Mutating a minibinder against a HEPN domain-containing protein

The starting design was a helical minibinder of 91 residues, with its second and third helices lying against a HEPN domain-containing protein from the Bacteroidota/Chlorobiota group.

Target sequence: MNEQTRMDYIKYRFEKAYESLNDAKLLAQNKRWNSCVNRLYYAAFYSVIALLLTDNYDGLTHDGTRSQFNLKYIKDGKIDKEFGKLYSKLFDWRQKGDYGDLFDFTEEQVSPLINPTEKLLIEIQKRIIISTEE

Starting design: QELDEEDLTEEEREARERKEEIMEILREEAQPVRDELYERIRNGELTIEQLAEFEEQLQALYMRLGGDNPDFFEDFLAELMMEIYRLIISQ

Modelled complex:
Amino acid sequence: MNEQTRMDYIKYRFEKAYESLNDAKLLAQNKRWNSCVNRLYYAAFYSVIALLLTDNYDGLTHDGTRSQFNLKYIKDGKIDKEFGKLYSKLFDWRQKGDYGDLFDFTEEQVSPLINPTEKLLIEIQKRIIISTEE
Amino acid sequence: QELDEEDLTEEEREARERKEEIMEILREEAQPVRDELYERIRNGELTIEQLAEFEEQLQALYMRLGGDNPDFFEDFLAELMMEIYRLIISQ
């Protein structure tokens, strides 16, 4: 297997995280807060999957991804615990938004999550670059 | 008043079945392109542009088949992403 191809693939998948973040920002501009939460979650999800691929993660479940992120990066302090709390909030709120047709998130709830989600993506991107340059 | 699961309309049941059928067709149509990507991976010839083109083709097919749930398409792509990754590391 070509290691450069693996690294390029991981970086390509990480780019999907920024696409989702940009979508979330557009949805926020249009006051679509439930959809914004959905896109913030997928931004975090794709970024964490890309990170875990650098550790040969081969699962895909939403629960498994959260568990491995917490185990490998949050518990050991490699990534700030506040990002673990953010991921869990997005995980929980995405499920509420998906199952509750009458459940509506507000600007006050969602808008404060946008910048921390972008910071999470930046932190993960740095680690992907370090891992692929060793 | 909201109905229980037994009172779901025939239209709701048919929509779920149509969605499942769309996803099955999408998986079947993805197989030949996945096989081509596998050969390129084995030969060290895969490029990111080819992956992006493949994913655009799948999205266009999903839309042509009447797919209207972006979360289901996102989850399908995530599953395919892992399948492609497994092929890459198995070389």
């Amino acid at each position: 297997m070509n290691e450069q191809t693996r690294m390029d693939y991981i970086k390509y998948r990480f780019e999907k995280a920024y696409e989702s973040l940009n979508d979330a920002k557009l949805l926020a501009q249009n006051k679509r807060w439930n959809s914004c939460v959905n896109r913030l979650y997928y931004a975090a999800f794709y970024s964490v999957i890309a990170l875990l691929l650098t550790d040969n993660y081969d699962g895909l479940t939403h629960d498994g991804t959260r568990s491995q992120f917490n185990l490998k990066y949050i518990k050991d302090g490699k990534i700030d615990k506040e990002f673990g709390k953010l991921y869990s909030k997005l995980f929980d709120w995405r499920q509420k938004g998906d199952y509750g047709d009458l459940f509506d998130f507000t600007e006050e709830q969602v808008s404060p999550l946008i910048n921390p989600t972008e910071k999470l993506l930046i932190e993960i991107q740095k680690r992907i670059i370090i891992s692929t340059e060793e | 008043q909201e109905l229980d699961e037994e009172d779901l309309t025939e239209e709701e049941r048919e929509a779920r079945e149509r969605k499942e059928e769309i996803m099955e067709i999408l998986r079947e149509e993805a197989q030949p392109v996945r096989d081509e990507l596998y050969e390129r991976i084995r030969n060290g010839e895969l490029t990111i542009e080819q992956l992006a083109e493949f994913e655009e083709q799948l999205q266009a097919l999903y839309m042509r088949l009447g797919g209207d749930n972006p979360d289901f398409f996102e989850d399908f792509l995530a599953e395919l992403m892992m399948e492609i990754y497994r092929l890459i590391i198995s070389q």

On the binder's second helix, Glu55 formed salt bridges with target Arg13 and Lys16. The third helix ran from an acidic end, beside target Asn38, Arg39 and Tyr42, to a more hydrophobic end against target Tyr9, Leu53 and Leu60. All structures and binding outcomes here were computed, not measured. Each mutation was made in the best design so far, called the working design.

The first design changed methionine 81 to aspartate in the third helix, where the methionine rested on target Tyr9 and shared a backbone hydrogen bond with it. Predicted binding came out about equal to the start, so methionine stayed. In a shifted pose, the aspartate formed salt bridges with target Arg13 and Lys16, whose benefit may have been offset by the cost of stripping water from the charges.

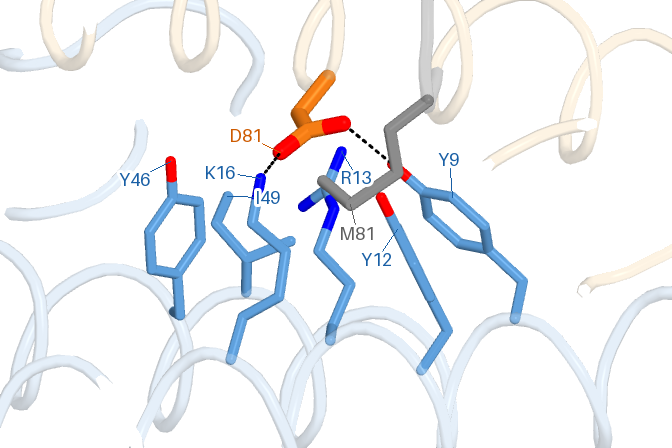
Methionine 81 to aspartate, with the old side chain gray, the new one orange, and target residues including Tyr9, Arg13 and Lys16 blue. The close-ups each come from a single predicted structure, whose polar contacts are dashed; some don't hold up in repeat predictions, and the text doesn't count them.

Next came methionine 82 to phenylalanine, at a position touching target Asp58 and Leu60. The mutation was predicted to be affinity-neutral and was set aside. The pose moved and the ring met target Phe45, Leu60 and Thr61, apparently trading one adequate fit for another.

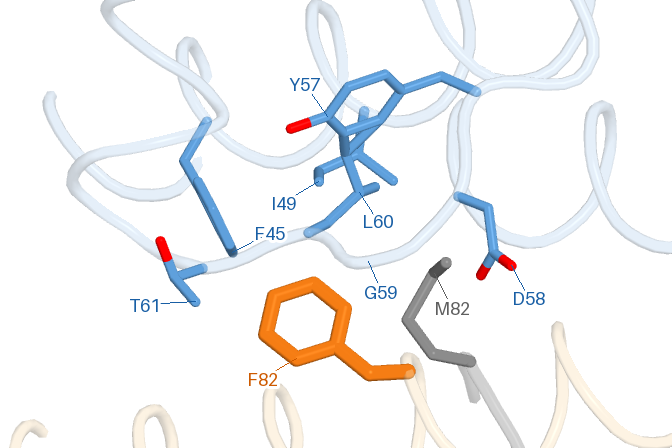
Methionine 82 to phenylalanine, with target Phe45, Leu60 and Thr61.

Glutamate 74 to methionine replaced a third-helix residue that formed a salt bridge with target Arg39 and a hydrogen bond with Tyr46. In the modelled complex this change enhanced affinity, and it entered the working design. The methionine lay against target Arg39 and Tyr42, and the binder shifted so that its first helix reached target Tyr99. A flexible nonpolar chain probably suited the tyrosine ring and the arginine's hydrocarbon stem.

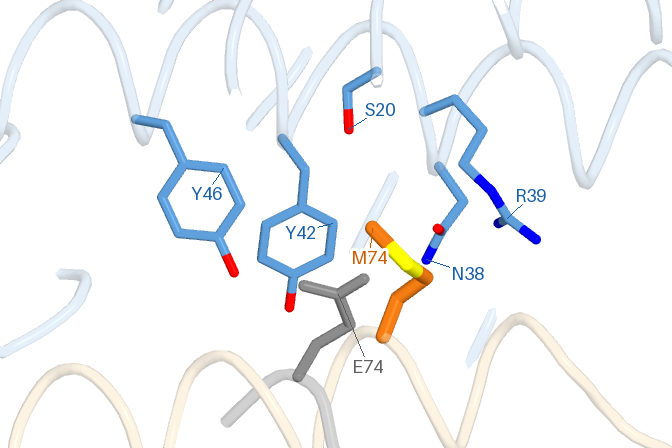
Glutamate 74 to methionine, with target Arg39, Tyr42 and Tyr46.

Isoleucine 84 to valine shortened a third-helix side chain that only grazed target Tyr9. Computed binding was about level with the working design, and isoleucine remained. Valine settled against Tyr9 while binder Met82 left target Leu60, small changes that may have cancelled.

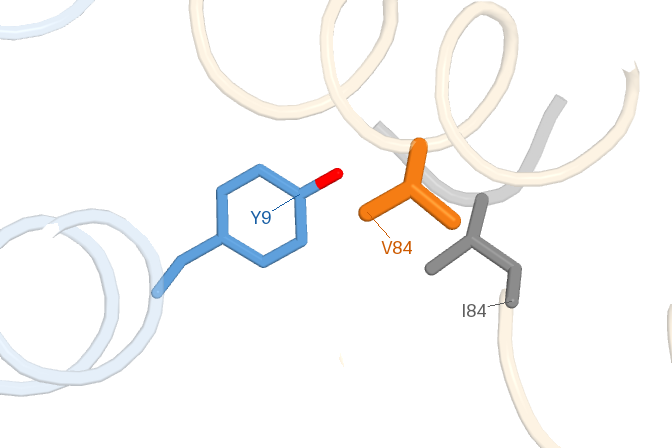
Isoleucine 84 to valine, with target Tyr9.

Aspartate 71 to serine altered the start of the third helix, where the aspartate hydrogen-bonded to target Ser35, touched Asn38 and paired with Arg39. The mutation was predicted to reduce affinity and was dropped. Serine found hydrogen bonds to target Asn38 and Asp98 in a shifted pose, but these probably could not replace the salt bridge to Arg39. Binder Lys19 also lost its pairing with target Asp98.

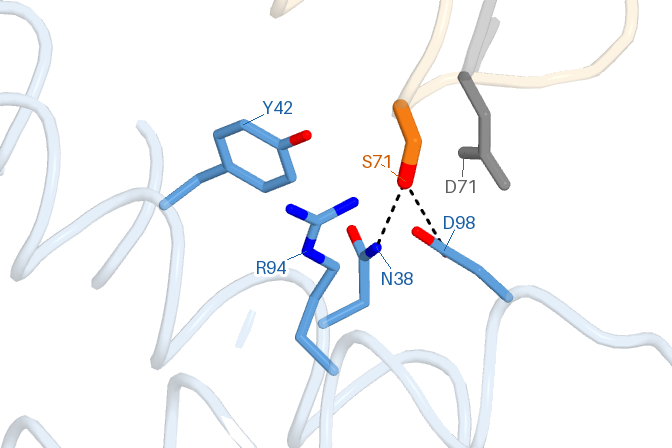
Aspartate 71 to serine, with the old binder laid onto the new pose beside target Asn38, Tyr42 and Asp98.

Aspartate 71 to phenylalanine put a ring in place of the same partner of target Ser35 and Arg39. This variant greatly reduced modelled affinity, so aspartate stayed. The ring leaned on target Asn34, Asn38 and Gly97. It lacked both the charge and any side-chain hydrogen bonding, a likely mismatch for so polar a patch.

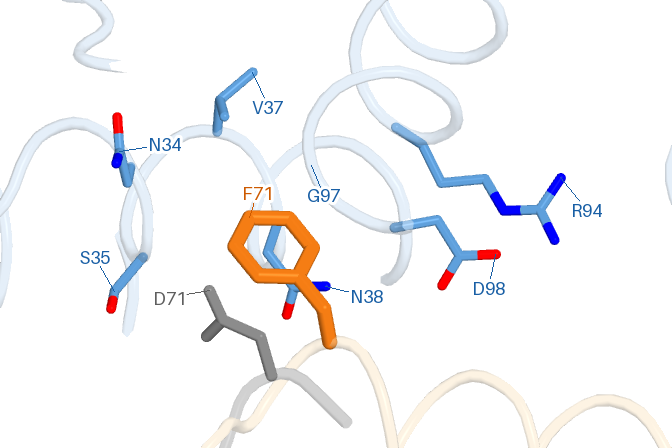
Aspartate 71 to phenylalanine, with target Asn34, Ser35, Asn38 and Gly97.

At the other end of that helix, isoleucine 89 to lysine changed a residue resting against target Asp58. Predicted binding came out weaker, and the mutation was not kept. Lysine made a salt bridge with Asp58 and a hydrogen bond to the backbone of target Asn56. Such bonds compete with water and may not have repaid the loss of isoleucine's packing.

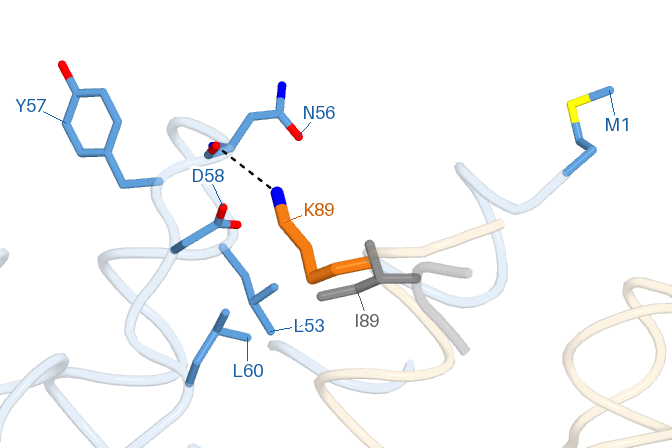
Isoleucine 89 to lysine, with target Asn56 and Asp58.

In the first helix, glutamate 12 to tryptophan enlarged a side chain lying on target Tyr99 and Leu102. The prediction marked it as affinity-reducing, and it was discarded. Tryptophan kept both neighbours and added target Phe103, so the contacts alone did not explain the result. Its rigid bulk may have fitted awkwardly.

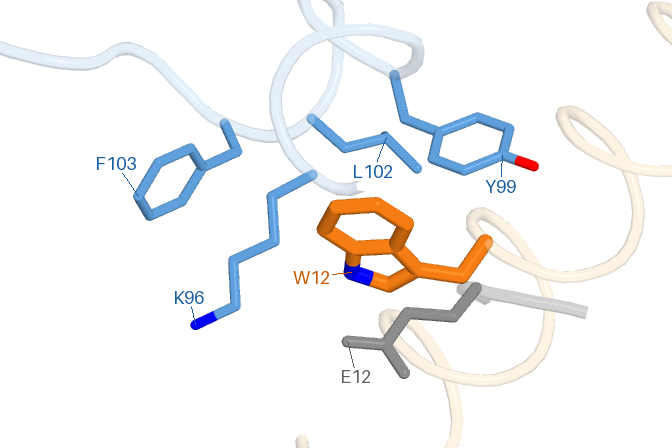
Glutamate 12 to tryptophan, with target Tyr99, Leu102 and Phe103.

Aspartate 75 to threonine removed a third-helix carboxylate that hydrogen-bonded to target Tyr42 and paired with Arg94, though it also sat near the negative Asp98. Affinity fell sharply in the modelled complex, and the working design stood. Threonine hydrogen-bonded to Tyr42 and Asp98, but the salt bridge vanished, along with first-helix contacts to target Asp98 and Tyr99. Attraction to Arg94 seemingly mattered more than relief from repulsion.

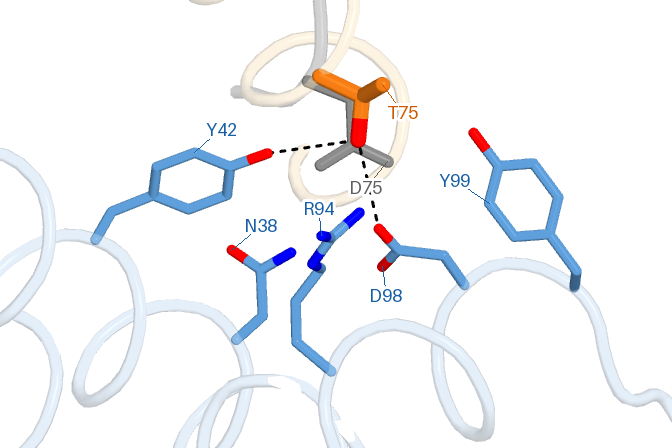
Aspartate 75 to threonine, with target Tyr42, Arg94 and Asp98.

Aspartate 75 to leucine replaced that same link to target Tyr42 and Arg94 with a nonpolar group of similar shape. Computed binding came out far weaker, and aspartate was again retained. Leucine merely brushed target Tyr42, His62 and Asp98, and the same first-helix contacts disappeared. Together, the two substitutions suggested that this position needed its negative charge.

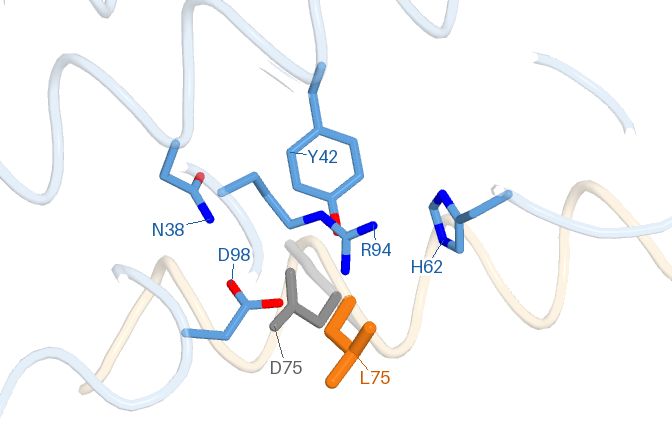
Aspartate 75 to leucine, with target Tyr42, His62, Arg94 and Asp98.

Proline 70 to tryptophan changed a residue at the head of the third helix that scarcely reached target Arg39. It was predicted to lower affinity and was left out. Tryptophan engaged Arg39 no more closely, and binder Glu12 lost touch with target Tyr99. Proline often suits the first turn of a helix, so its value may have been structural.

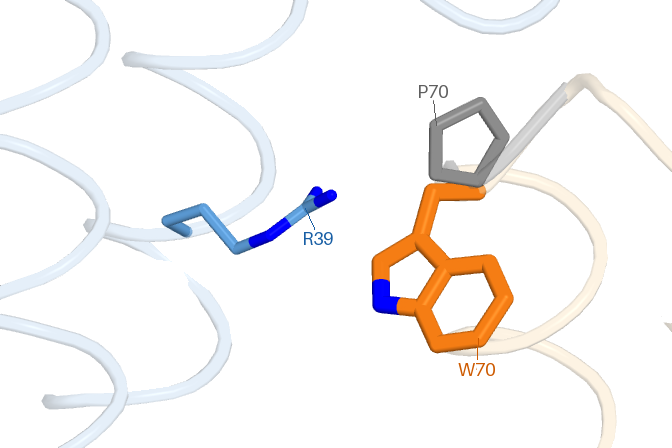
Proline 70 to tryptophan, with target Arg39.

Glutamate 12 to methionine returned to the first-helix position against target Tyr99 and Leu102. This variant greatly enhanced modelled affinity and became the working design. Methionine touched target Tyr99, Leu102 and Phe103, while binder Asp75 gained a hydrogen bond to target Asn38. Tryptophan had reached the same hydrophobic residues, so the advantage probably came from a slim, uncharged chain able to bend to their shape.

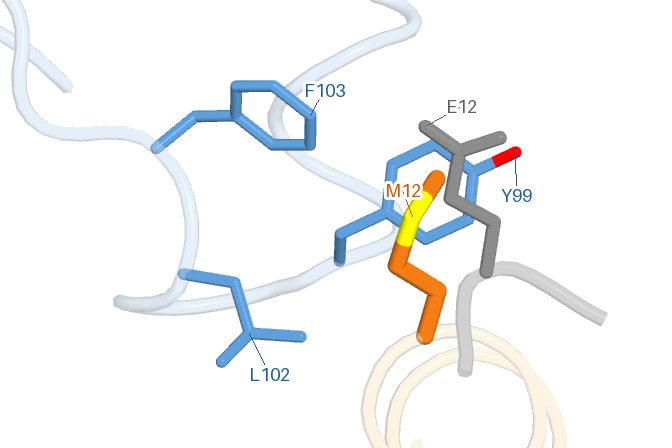
Glutamate 12 to methionine, with target Tyr99, Leu102 and Phe103.

Methionine 81 to valine shortened a side chain that by now rested on target Arg13. Predicted binding came out about equal, and the working design was unchanged. Valine contacted target Arg13, Tyr46 and Ile49, but binder Glu55 lost its salt bridge to target Lys16 and binder Asp75 its bond to target Asn38, plausibly balancing the gains.

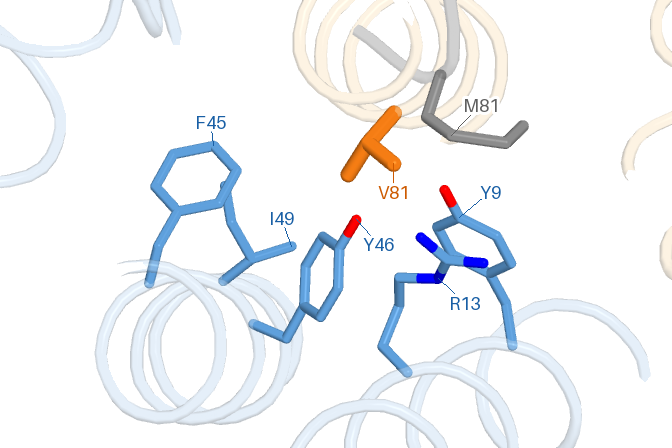
Methionine 81 to valine, with target Arg13, Tyr46 and Ile49.

Tyrosine 85 to phenylalanine removed a hydroxyl that bonded to the backbone of target Tyr57, on a third-helix ring set among target Met1, Tyr9, Leu53 and Leu60. The mutation was computed to be affinity-neutral and was not adopted. Phenylalanine nestled against target Tyr9, Leu53 and Tyr57, suggesting that the ring mattered more than the hydroxyl in this pose.

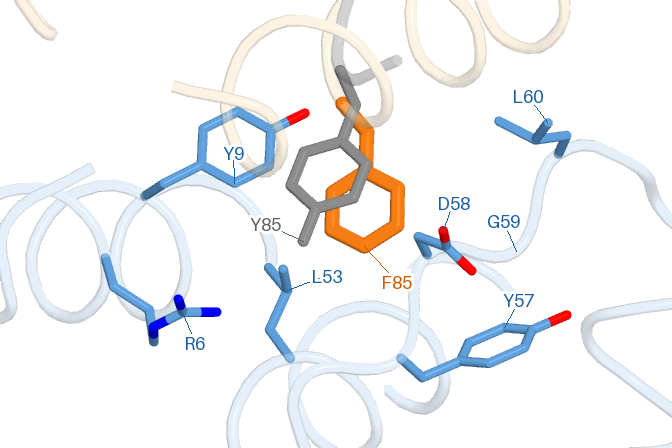
Tyrosine 85 to phenylalanine, with target Tyr9, Leu53 and Tyr57.

Methionine 82 to tyrosine altered a residue now lying against target Phe45, Thr61 and His62. The change strongly reduced modelled affinity and was rejected. Tyrosine contacted target Phe45, Gly59 and Leu60 and hydrogen-bonded to the backbone of Thr61 and His62, while binder Asp75 lost its bond to target Asn38. These contacts did not readily explain so large a drop. Phenylalanine had been tolerated, though in an earlier design, so accommodating the hydroxyl may have been costly.

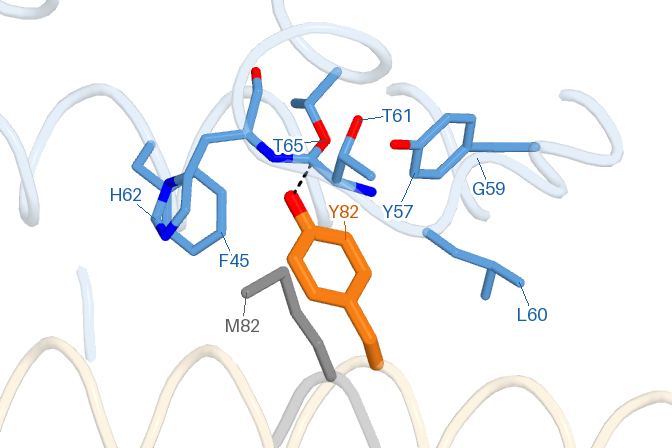
Methionine 82 to tyrosine, with target Phe45, Leu60, Thr61 and His62.

In the second helix, leucine 51 to alanine trimmed a side chain that pressed on target Tyr9 and Tyr12. Predicted binding came out stronger, and the mutation was carried forward. Alanine made no lasting contact, but its neighbours rearranged: binder Ile48 reached target Thr5, binder Glu49 met target Tyr12, and binder Glu55 left Tyr12 to lie against target Lys16. Removing bulk may have let the helix seat more comfortably.

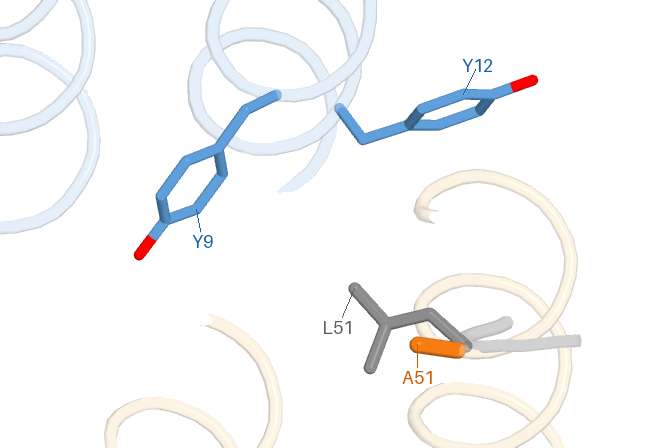
Leucine 51 to alanine, with target Tyr9 and Tyr12.

Tyrosine 85 to histidine replaced a ring that now lay on target Tyr9 and Arg13 and hydrogen-bonded to the arginine. It was predicted to be affinity-reducing, so tyrosine stayed. Histidine bonded to Tyr9 and touched target Leu53 and Leu60, and a shift in pose undid the second helix's new contacts. The smaller, more polar ring probably filled this site less well than tyrosine or phenylalanine.

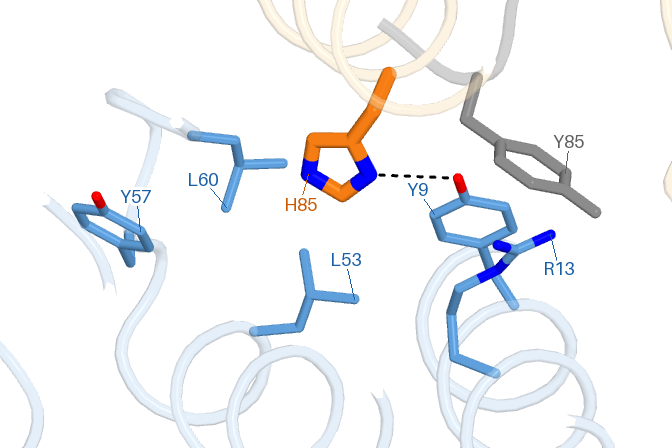
Tyrosine 85 to histidine, with target Tyr9, Arg13, Leu53 and Leu60.

The best design overall combined glutamate 74 to methionine, glutamate 12 to methionine and leucine 51 to alanine. It was predicted to bind far better than the start, with a confidently modelled interface.

Final design: QELDEEDLTEEMREARERKEEIMEILREEAQPVRDELYERIRNGELTIEQAAEFEEQLQALYMRLGGDNPDFFMDFLAELMMEIYRLIISQ

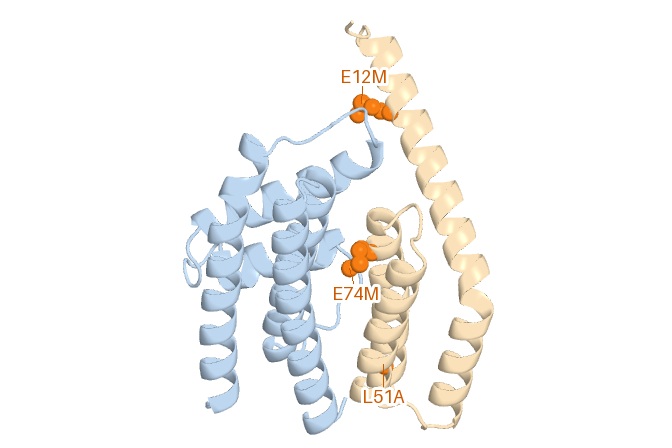
The whole final complex, with the target pale blue, the binder pale orange and the side chains that differ from the start as orange spheres.

Against this target, the predictions favored aspartates at binder positions 71 and 75, paired with target Arg39 and Arg94. They preferred flexible, nonpolar methionine at position 12, against target Tyr99 and Phe103, and at position 74, against target Arg39 and Tyr42. The second helix did best with a small residue at 51 while its glutamates faced target Arg13 and Lys16, and position 85 suited a six-membered aromatic ring beside target Tyr9. Binder positions 81 and 84 tolerated the substitutions tried. The predictions disfavored removing either key aspartate, as well as tryptophan at 12 or 70, tyrosine at 82, histidine at 85 and lysine at 89, even where the new side chain added contacts.